# Designing a Minibinder Against a Flavin Reductase Family Protein

The target is a flavin reductase family protein from Chromatiales.

Target sequence: MIPDPTAMRQALGCFATGVTVVTARDASQQPVAMTVSSFTGVSLEPPLVLWCAQRGVAPIADFLAAQSFAIHVLHAGQQDLAMHFARDVADKFSGVDWQAGAEDLPLLKGCAACFQCRSERHVDGGDHVVLFGRVVALDHHDVEPLVFHRGQLGGFAG

Starting binder sequence: HRRTLAELRRLALEYLDRYAEYKRRGGAGDEERARQAFRNYEYIMDEILELLIETGDPRVIATYAELARRARRAQGKEDLPNFGSPRSQ

The two are predicted to dock like this:
Amino acid sequence: MIPDPTAMRQALGCFATGVTVVTARDASQQPVAMTVSSFTGVSLEPPLVLWCAQRGVAPIADFLAAQSFAIHVLHAGQQDLAMHFARDVADKFSGVDWQAGAEDLPLLKGCAACFQCRSERHVDGGDHVVLFGRVVALDHHDVEPLVFHRGQLGGFAG
Amino acid sequence: HRRTLAELRRLALEYLDRYAEYKRRGGAGDEERARQAFRNYEYIMDEILELLIETGDPRVIATYAELARRARRAQGKEDLPNFGSPRSQ
């Protein structure tokens, strides 16, 4: 018996998440990014995180080929940035405040946290691929997170 | 015998064309035909993705990205935000 996909999606929606934007460089060394709500911490020793990329969306190809990526945890004031990188449009970095980090990674300024990662490995996840990152540098700030819950962006009220 | 990138691209486009046609027709049985066509497209995309992982070839990367964008247009999801998880779909 296979659960109804709509029911599965609705049940998953009960689990509130933060919102992240993952960045990397493509084969032409141009910045690429996508918004994901699948980020989670994995391990402190070694320092591992993961995120899941949906198969069949254009940016996954660049991230699977990349040797490194940066994961940005968005704060409550960055709803527009989350929506911006969630769309499948060209030239996502025009007008965005970013700088080059370690290994020339595109780093978005002003986020709640940033994890600069080396690609560790990829694991098949059905209609997604799980991407593990080994954290080589990080920062964080004392700000309230952007929250994603039941398909809606909001703030933390605690 | 491994299929070439050109063969894979051709097959993916054929399945997307079938999907789009069945969705446009909307006749008896066409919803199931559309689902099957799209599943076949997805199998081809999985094969392209494996080729991408194996080779890292920029041409494979570019082909995958273009086909993925074309599929989203065919599904009418081109302008929808995507947060990359089952929760957002």

Everything said here about structure and binding comes from computation; none of it has been measured in a laboratory.

## Helix 2 and Helix 3

The first candidate carries Ile53Arg + Ile61Val, and the calculation favors it over the starting design. Binder residue 53, on helix 2, has no steady target contact as either Ile or Arg. Residue 61, on helix 3, packs against the target's Ala61 as Ile; as Val it touches the target's Ala61 and Asp62. A charged side chain may suit position 53 better than a greasy one that has nothing to pack against, but the pair was tested together, so neither edit can claim the gain. Both are carried forward into the new parent sequence.

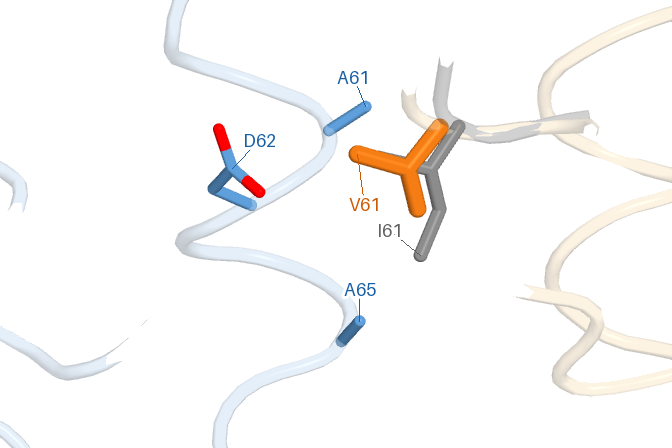
Ile61Val in the binder, with the old side chain in gray, the new one in orange, and target residues Ala61, Asp62 and Ala65 in blue. Each close-up shows one of several predicted models, with close polar atoms joined by dashes; the text counts only contacts that most of the models share.

## The C-Terminal Loop

The next candidate combines Phe83Leu + Arg87Ile. Predicted binding is essentially unchanged, and the parent sequence stays. In the parent, the binder's Phe83 fills a greasy site lined by the target's Val19, Thr35, Met83, Ala86, Phe148 and Leu153. Leu83 keeps only Thr35 and Phe148, though its backbone still hydrogen-bonds to the target strand. The binder's Arg87 packs on the target's Leu12, Thr17 and Phe148 and hydrogen-bonds to the backbone of Ser37; Ile87 keeps Leu12 and Phe148. Both replacements are still hydrophobic, which may be why the smaller contact set costs so little.

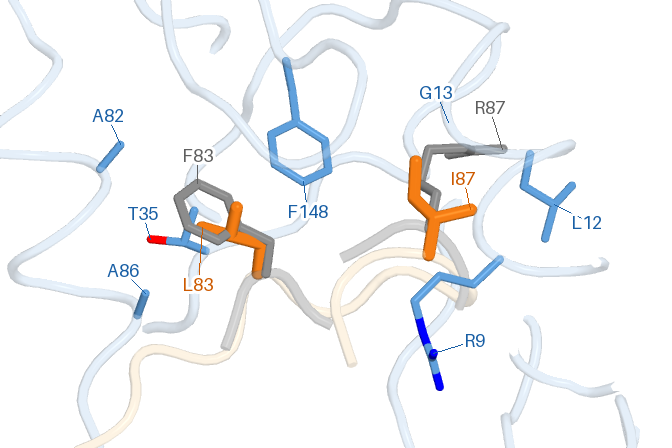
Phe83Leu + Arg87Ile beside target residues Leu12, Thr35, Ala86 and Phe148.

Ala68Gln + Arg87Trp comes next, and it is predicted to be very harmful. The parent sequence is kept. Ala68 sits on helix 3, where its small side chain rests on the target's Val57 and Ala58. Gln is longer and polar, while Trp87 gives up the positive charge and hydrogen bond of Arg87. The model finds no reliable placement for this candidate, so its new contacts can't be read. Bulk at position 68 is one plausible problem, but the two edits are not separated.

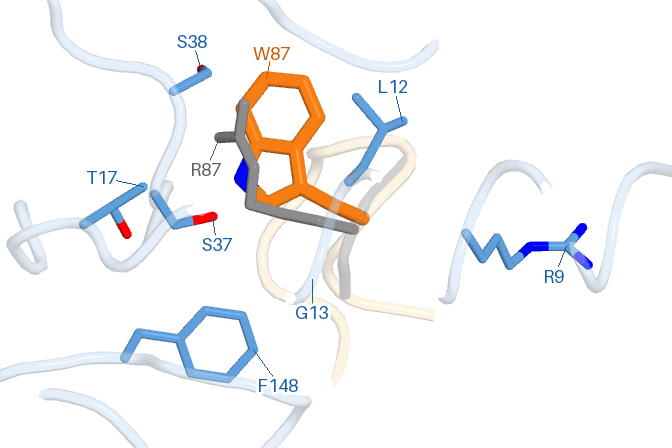
Arg87Trp in the binder's loop, near target residues Leu12, Thr17, Ser37 and Phe148.

## Helix 2 Beside the Target's Arg55 and Leu64

Leu49Tyr + Arg87Ile is strongly disfavored by the calculation, so it is set aside. In the parent, Leu49 on helix 2 packs against the target's Leu64, a simple greasy match. Tyr is larger and brings a polar hydroxyl. Again no trustworthy pose emerges. Arg87Ile was also part of the neutral Phe83Leu pair, which hints that Leu49Tyr does more of the damage here, though the different partner leaves room for doubt.

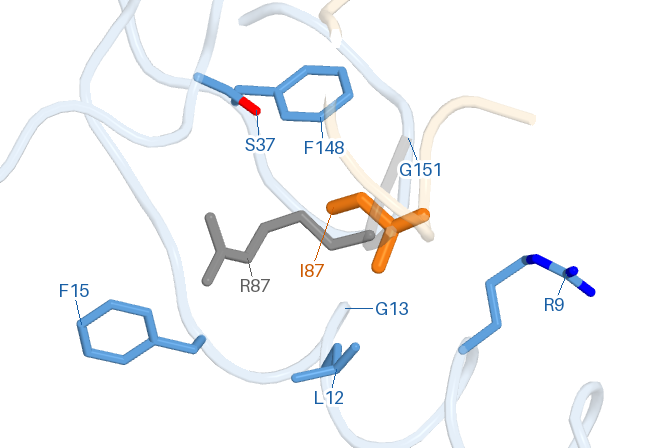
Arg87Ile in the binder's loop, near target residues Leu12, Phe15, Ser37 and Phe148.

With Tyr64Phe + Ser88Asn, the calculation gives a plain predicted loss, and the parent sequence remains in place. Tyr64, on helix 3, packs on the target's Ile60 and Ala61, and its side chain hydrogen-bonds to the backbone of Gly56. Phe64 keeps the packing on Ile60 and Ala61 but has no hydroxyl, so that hydrogen bond disappears, a likely contributor to the loss. Residue 88 packs on the target's Phe148 either way. The binder's Asp46 also loses its salt bridge with the target's Arg55 in this model.

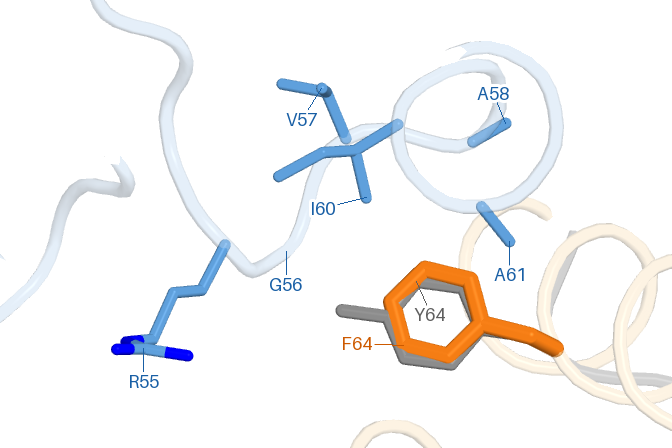
Tyr64Phe on helix 3, beside target residues Gly56, Ile60 and Ala61.

Asp46Arg + Leu49Asn follows. Predicted binding is far weaker, and neither edit is retained. The parent's Asp46 forms a salt bridge with the target's Arg55. Arg46 would set positive charge against positive charge, and Asn49 would put a polar amide where Leu49 met the target's Leu64. Either mismatch could be responsible. The predicted complex is too uncertain to show what the new side chains do.

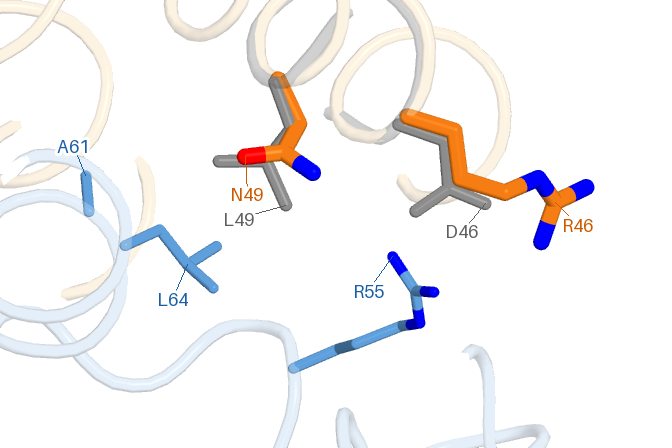
Asp46Arg + Leu49Asn laid onto the earlier design's pose, near target residues Arg55, Ala61 and Leu64.

## Helix 3 and the Loop Together

Val61His + Ser85Thr is a large predicted loss, leaving the parent sequence as it was. Val61 makes a small hydrophobic contact with the target's Ala61 and Asp62, and Ser85, in the loop, hydrogen-bonds to the target's Ser37. His is bulkier and more polar than Val, whereas Thr keeps the hydroxyl of Ser and adds a methyl group. His61 therefore looks like the more drastic change, but without a dependable pose or a separate test this stays a guess.

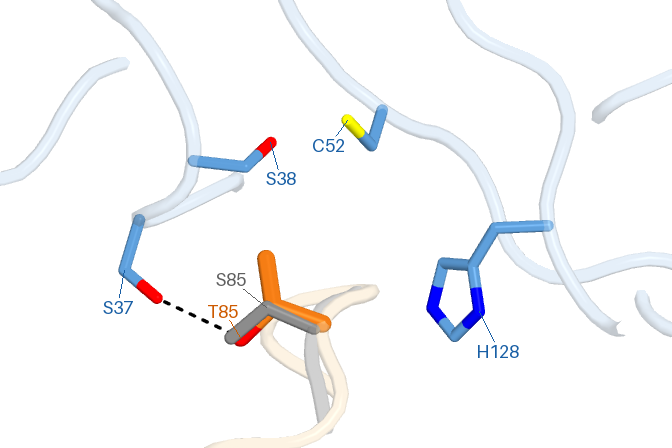
Ser85Thr in the binder's loop, near target residues Ser37, Ser38, Cys52 and His128.

Leu49Gln + Pro81Glu is predicted to be very harmful, and the parent sequence is retained. Gln49 is another polar replacement for the Leu that packs on the target's Leu64. Pro81, at the start of the contacting loop, packs on the target's Met83, and Glu puts a negative charge beside that greasy side chain. Swapping hydrophobic groups for polar ones at two contacts is a reasonable explanation, though the model offers no clear pose to check it against.

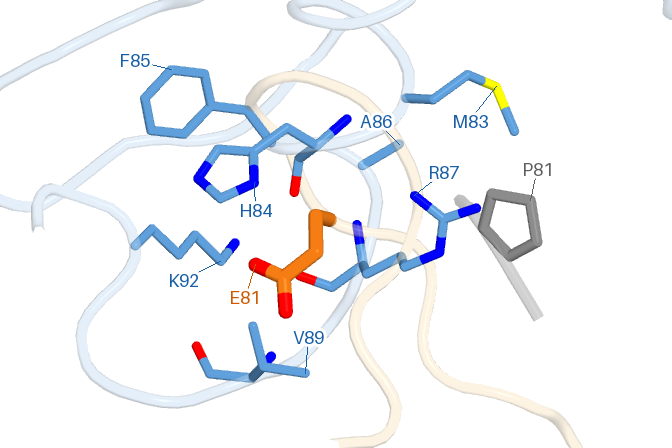
Pro81Glu laid onto the earlier design's pose, near target residues Met83, Ala86 and Arg87.

The calculation strongly disfavors Val61Ile + Phe83His, and neither edit is adopted. Ile61 restores the side chain of the starting design. His83 is the larger departure: it is still aromatic, but more polar than the Phe that packs among the target's Val19, Met83, Phe148 and Leu153. That polarity may be what hurts. The structure is not predicted with confidence, so the contacts can't settle the question.

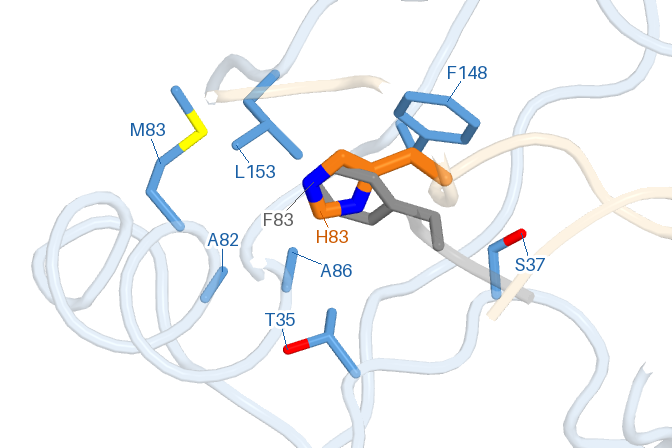
Phe83His in the binder's loop, near target residues Thr35, Met83, Phe148 and Leu153.

## Position 65 and the Loop's Hydrophobic Anchor

Ala65Lys + Phe83Ile is favored by the calculation, a plain predicted gain. Both edits are carried forward, making this the new parent sequence. On helix 3, Ala65 touches only the target's Ala58; Lys65 keeps that contact and adds a salt bridge with the target's Asp62. In the loop, Ile83 gives up Val19, Met83, Ala86 and Leu153 but packs on Thr35, Val36, Ser37 and Phe148. The binder's Arg53 now pairs with the target's Asp124 as well. The added opposite-charge pairing is a likely benefit, but the edits arrived together, so the share of each is unknown.

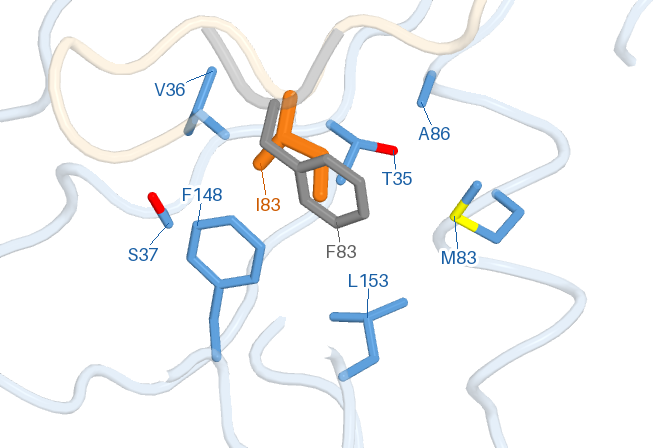
Phe83Ile in the binder's loop, near target residues Thr35, Val36, Ser37 and Phe148.

Pro81Ala + Pro86Trp leaves predicted binding about level, so the parent sequence stands. Pro81 packs on the target's Met83, Ala86 and Arg87; the smaller Ala81 keeps only Ala86. Pro86 rests on the target's His128, while Trp86 reaches Leu12 and Ser37 instead. Elsewhere, the binder's Ser85 loses its hydrogen bond to the target's Ser37, and Leu52 gains packing on Leu64. Contacts won and lost may roughly cancel.

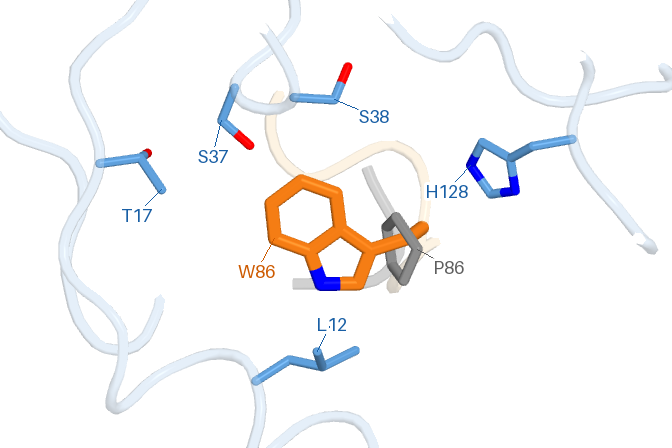
Pro86Trp in the binder's loop, near target residues Leu12, Ser37 and His128.

Then comes Pro58Ile + Ile83Leu, for which predicted binding is much weaker. Neither edit is kept. Residue 58, on helix 3, packs on the target's Ala27 as Pro and as Ile. Leu83 holds on to Thr35 and Phe148 and regains a backbone hydrogen bond with Ser37, but loses the packing on Val36 and Ser37. These modest changes don't account for so large a drop, and the pair gives no way to say which edit is to blame.

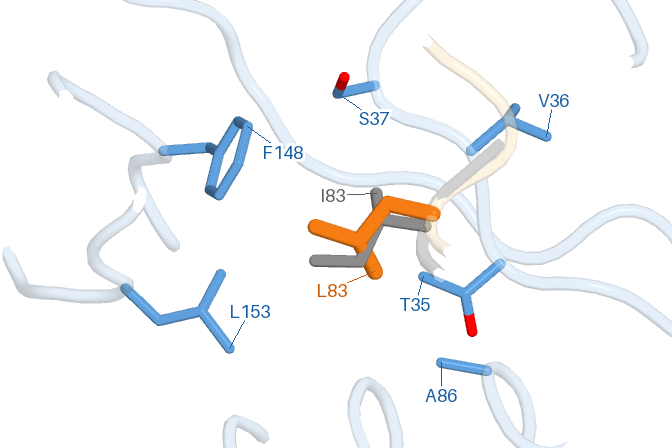
Ile83Leu in the binder's loop, near target residues Thr35, Val36, Ser37 and Phe148.

## Helix 3 Along the Target's Gly56 to Asp62

Tyr64Trp + Lys65Arg is a large predicted loss, and the parent sequence is unchanged. Trp64 is bulkier than Tyr and lacks the hydroxyl that hydrogen-bonds to the backbone of the target's Gly56. Arg65 keeps the positive charge that Lys65 offers the target's Asp62, so Trp64 seems the likelier source of trouble. The pose is unreliable, however, and the pair was not split.

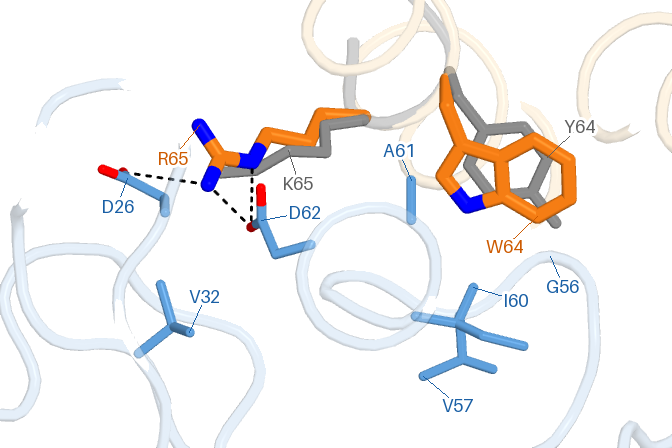
Tyr64Trp + Lys65Arg on helix 3, near target residues Gly56, Ile60, Ala61 and Asp62.

Leu49Tyr + Ala68Thr is likewise strongly disfavored and goes no further. This time the contacts can be read, and they look richer. Tyr49 packs on the target's Arg55, Leu64 and Val129, and Thr68 touches Gly56 and Val57 while hydrogen-bonding to the backbone of Ala58. Nothing in that list explains the loss. It is a useful warning that more contacts need not mean stronger predicted binding.

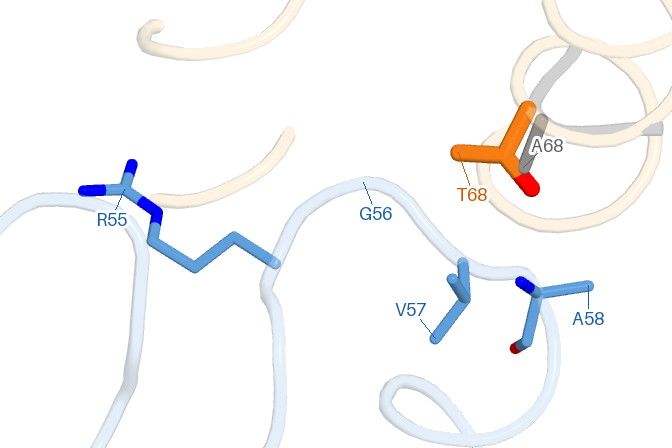
Ala68Thr on helix 3, near target residues Arg55, Gly56, Val57 and Ala58.

## Polar Contacts and Their Neighbors

Asp46Asn + Asn82Ser is predicted to be harmless, with no real gain, so the parent sequence is not replaced. Asn46 swaps the salt bridge with the target's Arg55 for a hydrogen bond. In the loop, Ser82 preserves both the hydrogen bond to the target's Gln54 and the backbone pairing with Ala86. Polar partners remain matched at both sites, which probably explains the small effect.

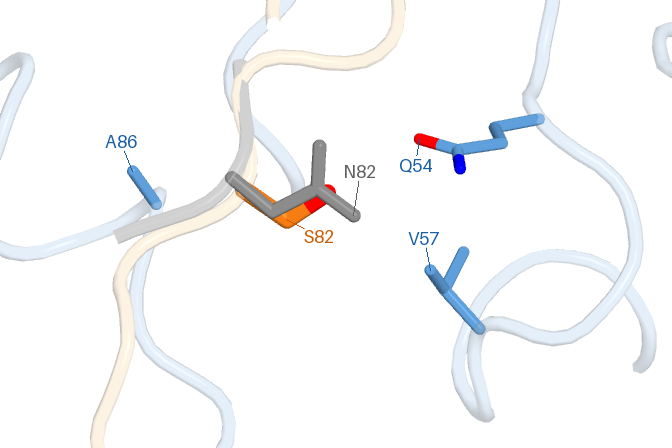
Asn82Ser in the binder's loop, near target residues Gln54, Val57 and Ala86.

Arg53Ile + Tyr64His brings a large predicted loss; the parent sequence is kept. Ile53 abandons the salt bridge with the target's Asp124 and packs on Leu64 instead. His64 hydrogen-bonds to the backbone of Arg55 rather than Gly56, and keeps Ala61 but not Ile60. The lost charge pairing and the reduced packing may both matter, and their effects can't be told apart.

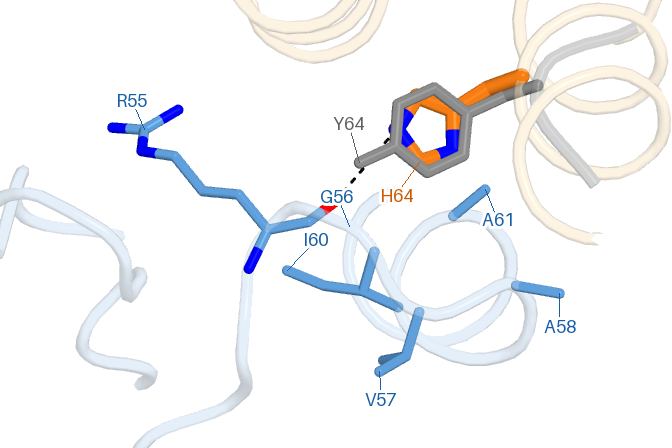
Tyr64His on helix 3, near target residues Arg55, Gly56, Ile60 and Ala61.

For Ala68Gly + Arg87Leu, predicted binding is again far weaker, and both edits are dropped. Without a side chain, Gly68 makes only faint contact with the target's Gly56, Val57 and Ala58. Leu87 still packs on Leu12 and Phe148 but loses Thr17, along with the positive charge. The missing methyl group at position 68 is a plausible part of the cost, not a proven one.

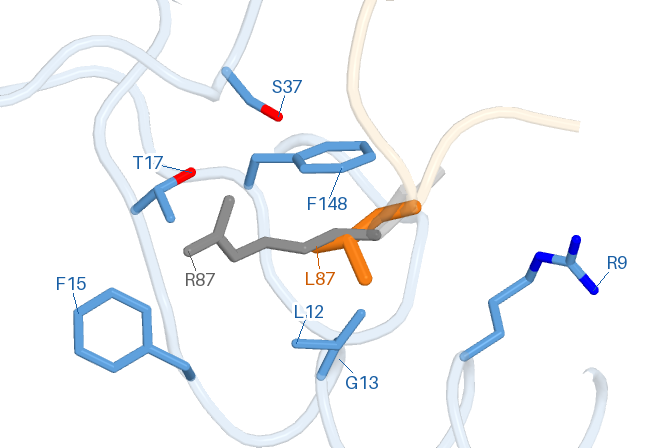
Arg87Leu in the binder's loop, near target residues Leu12, Thr17, Ser37 and Phe148.

Asp46Ala + Ala68Ser is also predicted to be very harmful, and the parent sequence carries on as before. Ala46 has no steady target contact, so the salt bridge with Arg55 is gone; the binder's Arg53 loses its pairing with Asp124 too. Ser68 still packs on the target's Val57 and Ala58. The lost charge pairs are the clearest visible change, although a polar hydroxyl at position 68 may add to the harm.

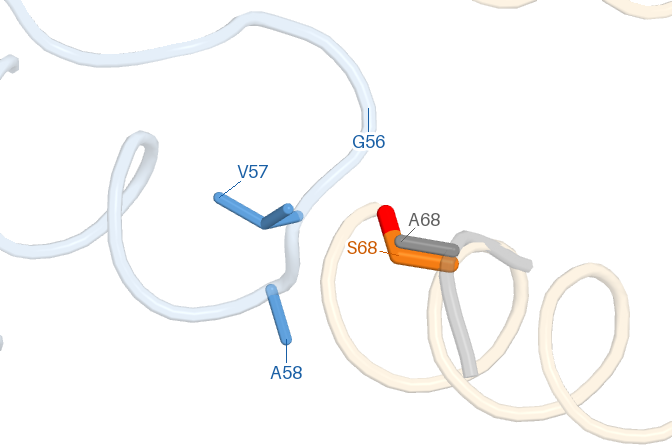
Ala68Ser on helix 3, near target residues Gly56, Val57 and Ala58.

## The Best Design

The overall best is the parent sequence carrying Ile53Arg + Ile61Val + Ala65Lys + Phe83Ile. Its predicted binding is far stronger than that of the starting design.

Final binder sequence: HRRTLAELRRLALEYLDRYAEYKRRGGAGDEERARQAFRNYEYIMDEILELLRETGDPRVVATYKELARRARRAQGKEDLPNIGSPRSQ

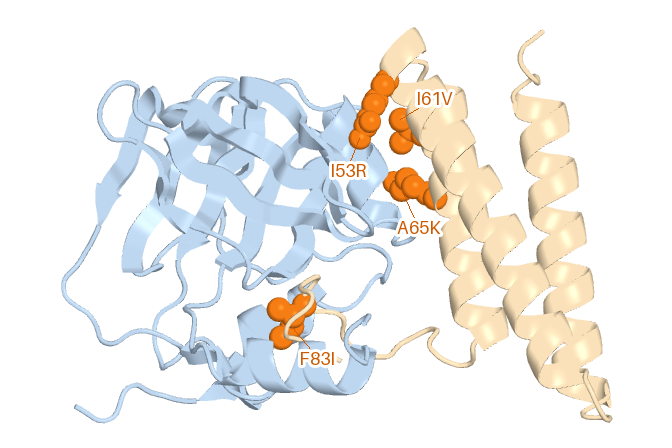
The whole final complex, with the target in pale blue, the binder in pale orange, and the side chains that differ from the start as orange spheres.

## What This Target Wants From a Binder

The predictions favor charge matching around the edge of the helices. Position 46 does best with a side chain that can pair with the target's Arg55: Asp and Asn both serve, while Arg and Ala appear only in strongly disfavored pairs. Lys65 and Arg53 offer positive charge to the target's Asp62 and Asp124. Arg69 does the same for Asp88, though it was never varied.

Between these, the helices call for close hydrophobic fits. Leu49 faces the target's Leu64, and every pair that replaced it, with Tyr, Asn or Gln, fared far worse. Ala68 sits against Val57 and Ala58, and pairs bringing in Gln, Thr, Gly or Ser were all strongly disfavored. Tyr64 appears valuable for combining packing with a hydrogen bond to Gly56's backbone; Phe, Trp and His all came with losses. A small aliphatic residue, Val, is favored at position 61.

In the loop, position 83 wants a hydrophobic side chain. Ile is in the best design, Leu had mixed results, and His came with a large loss. Asn82 can apparently become Ser, which keeps its polar contacts. Position 87 is less clear: Ile was tolerated in one pair but not in another.

The things to avoid are like charges facing the target's Arg55, polar groups against its Leu64, and changes of size at position 68. Since edits were always tested in pairs, these lessons are best held as strong hints, each worth testing alone.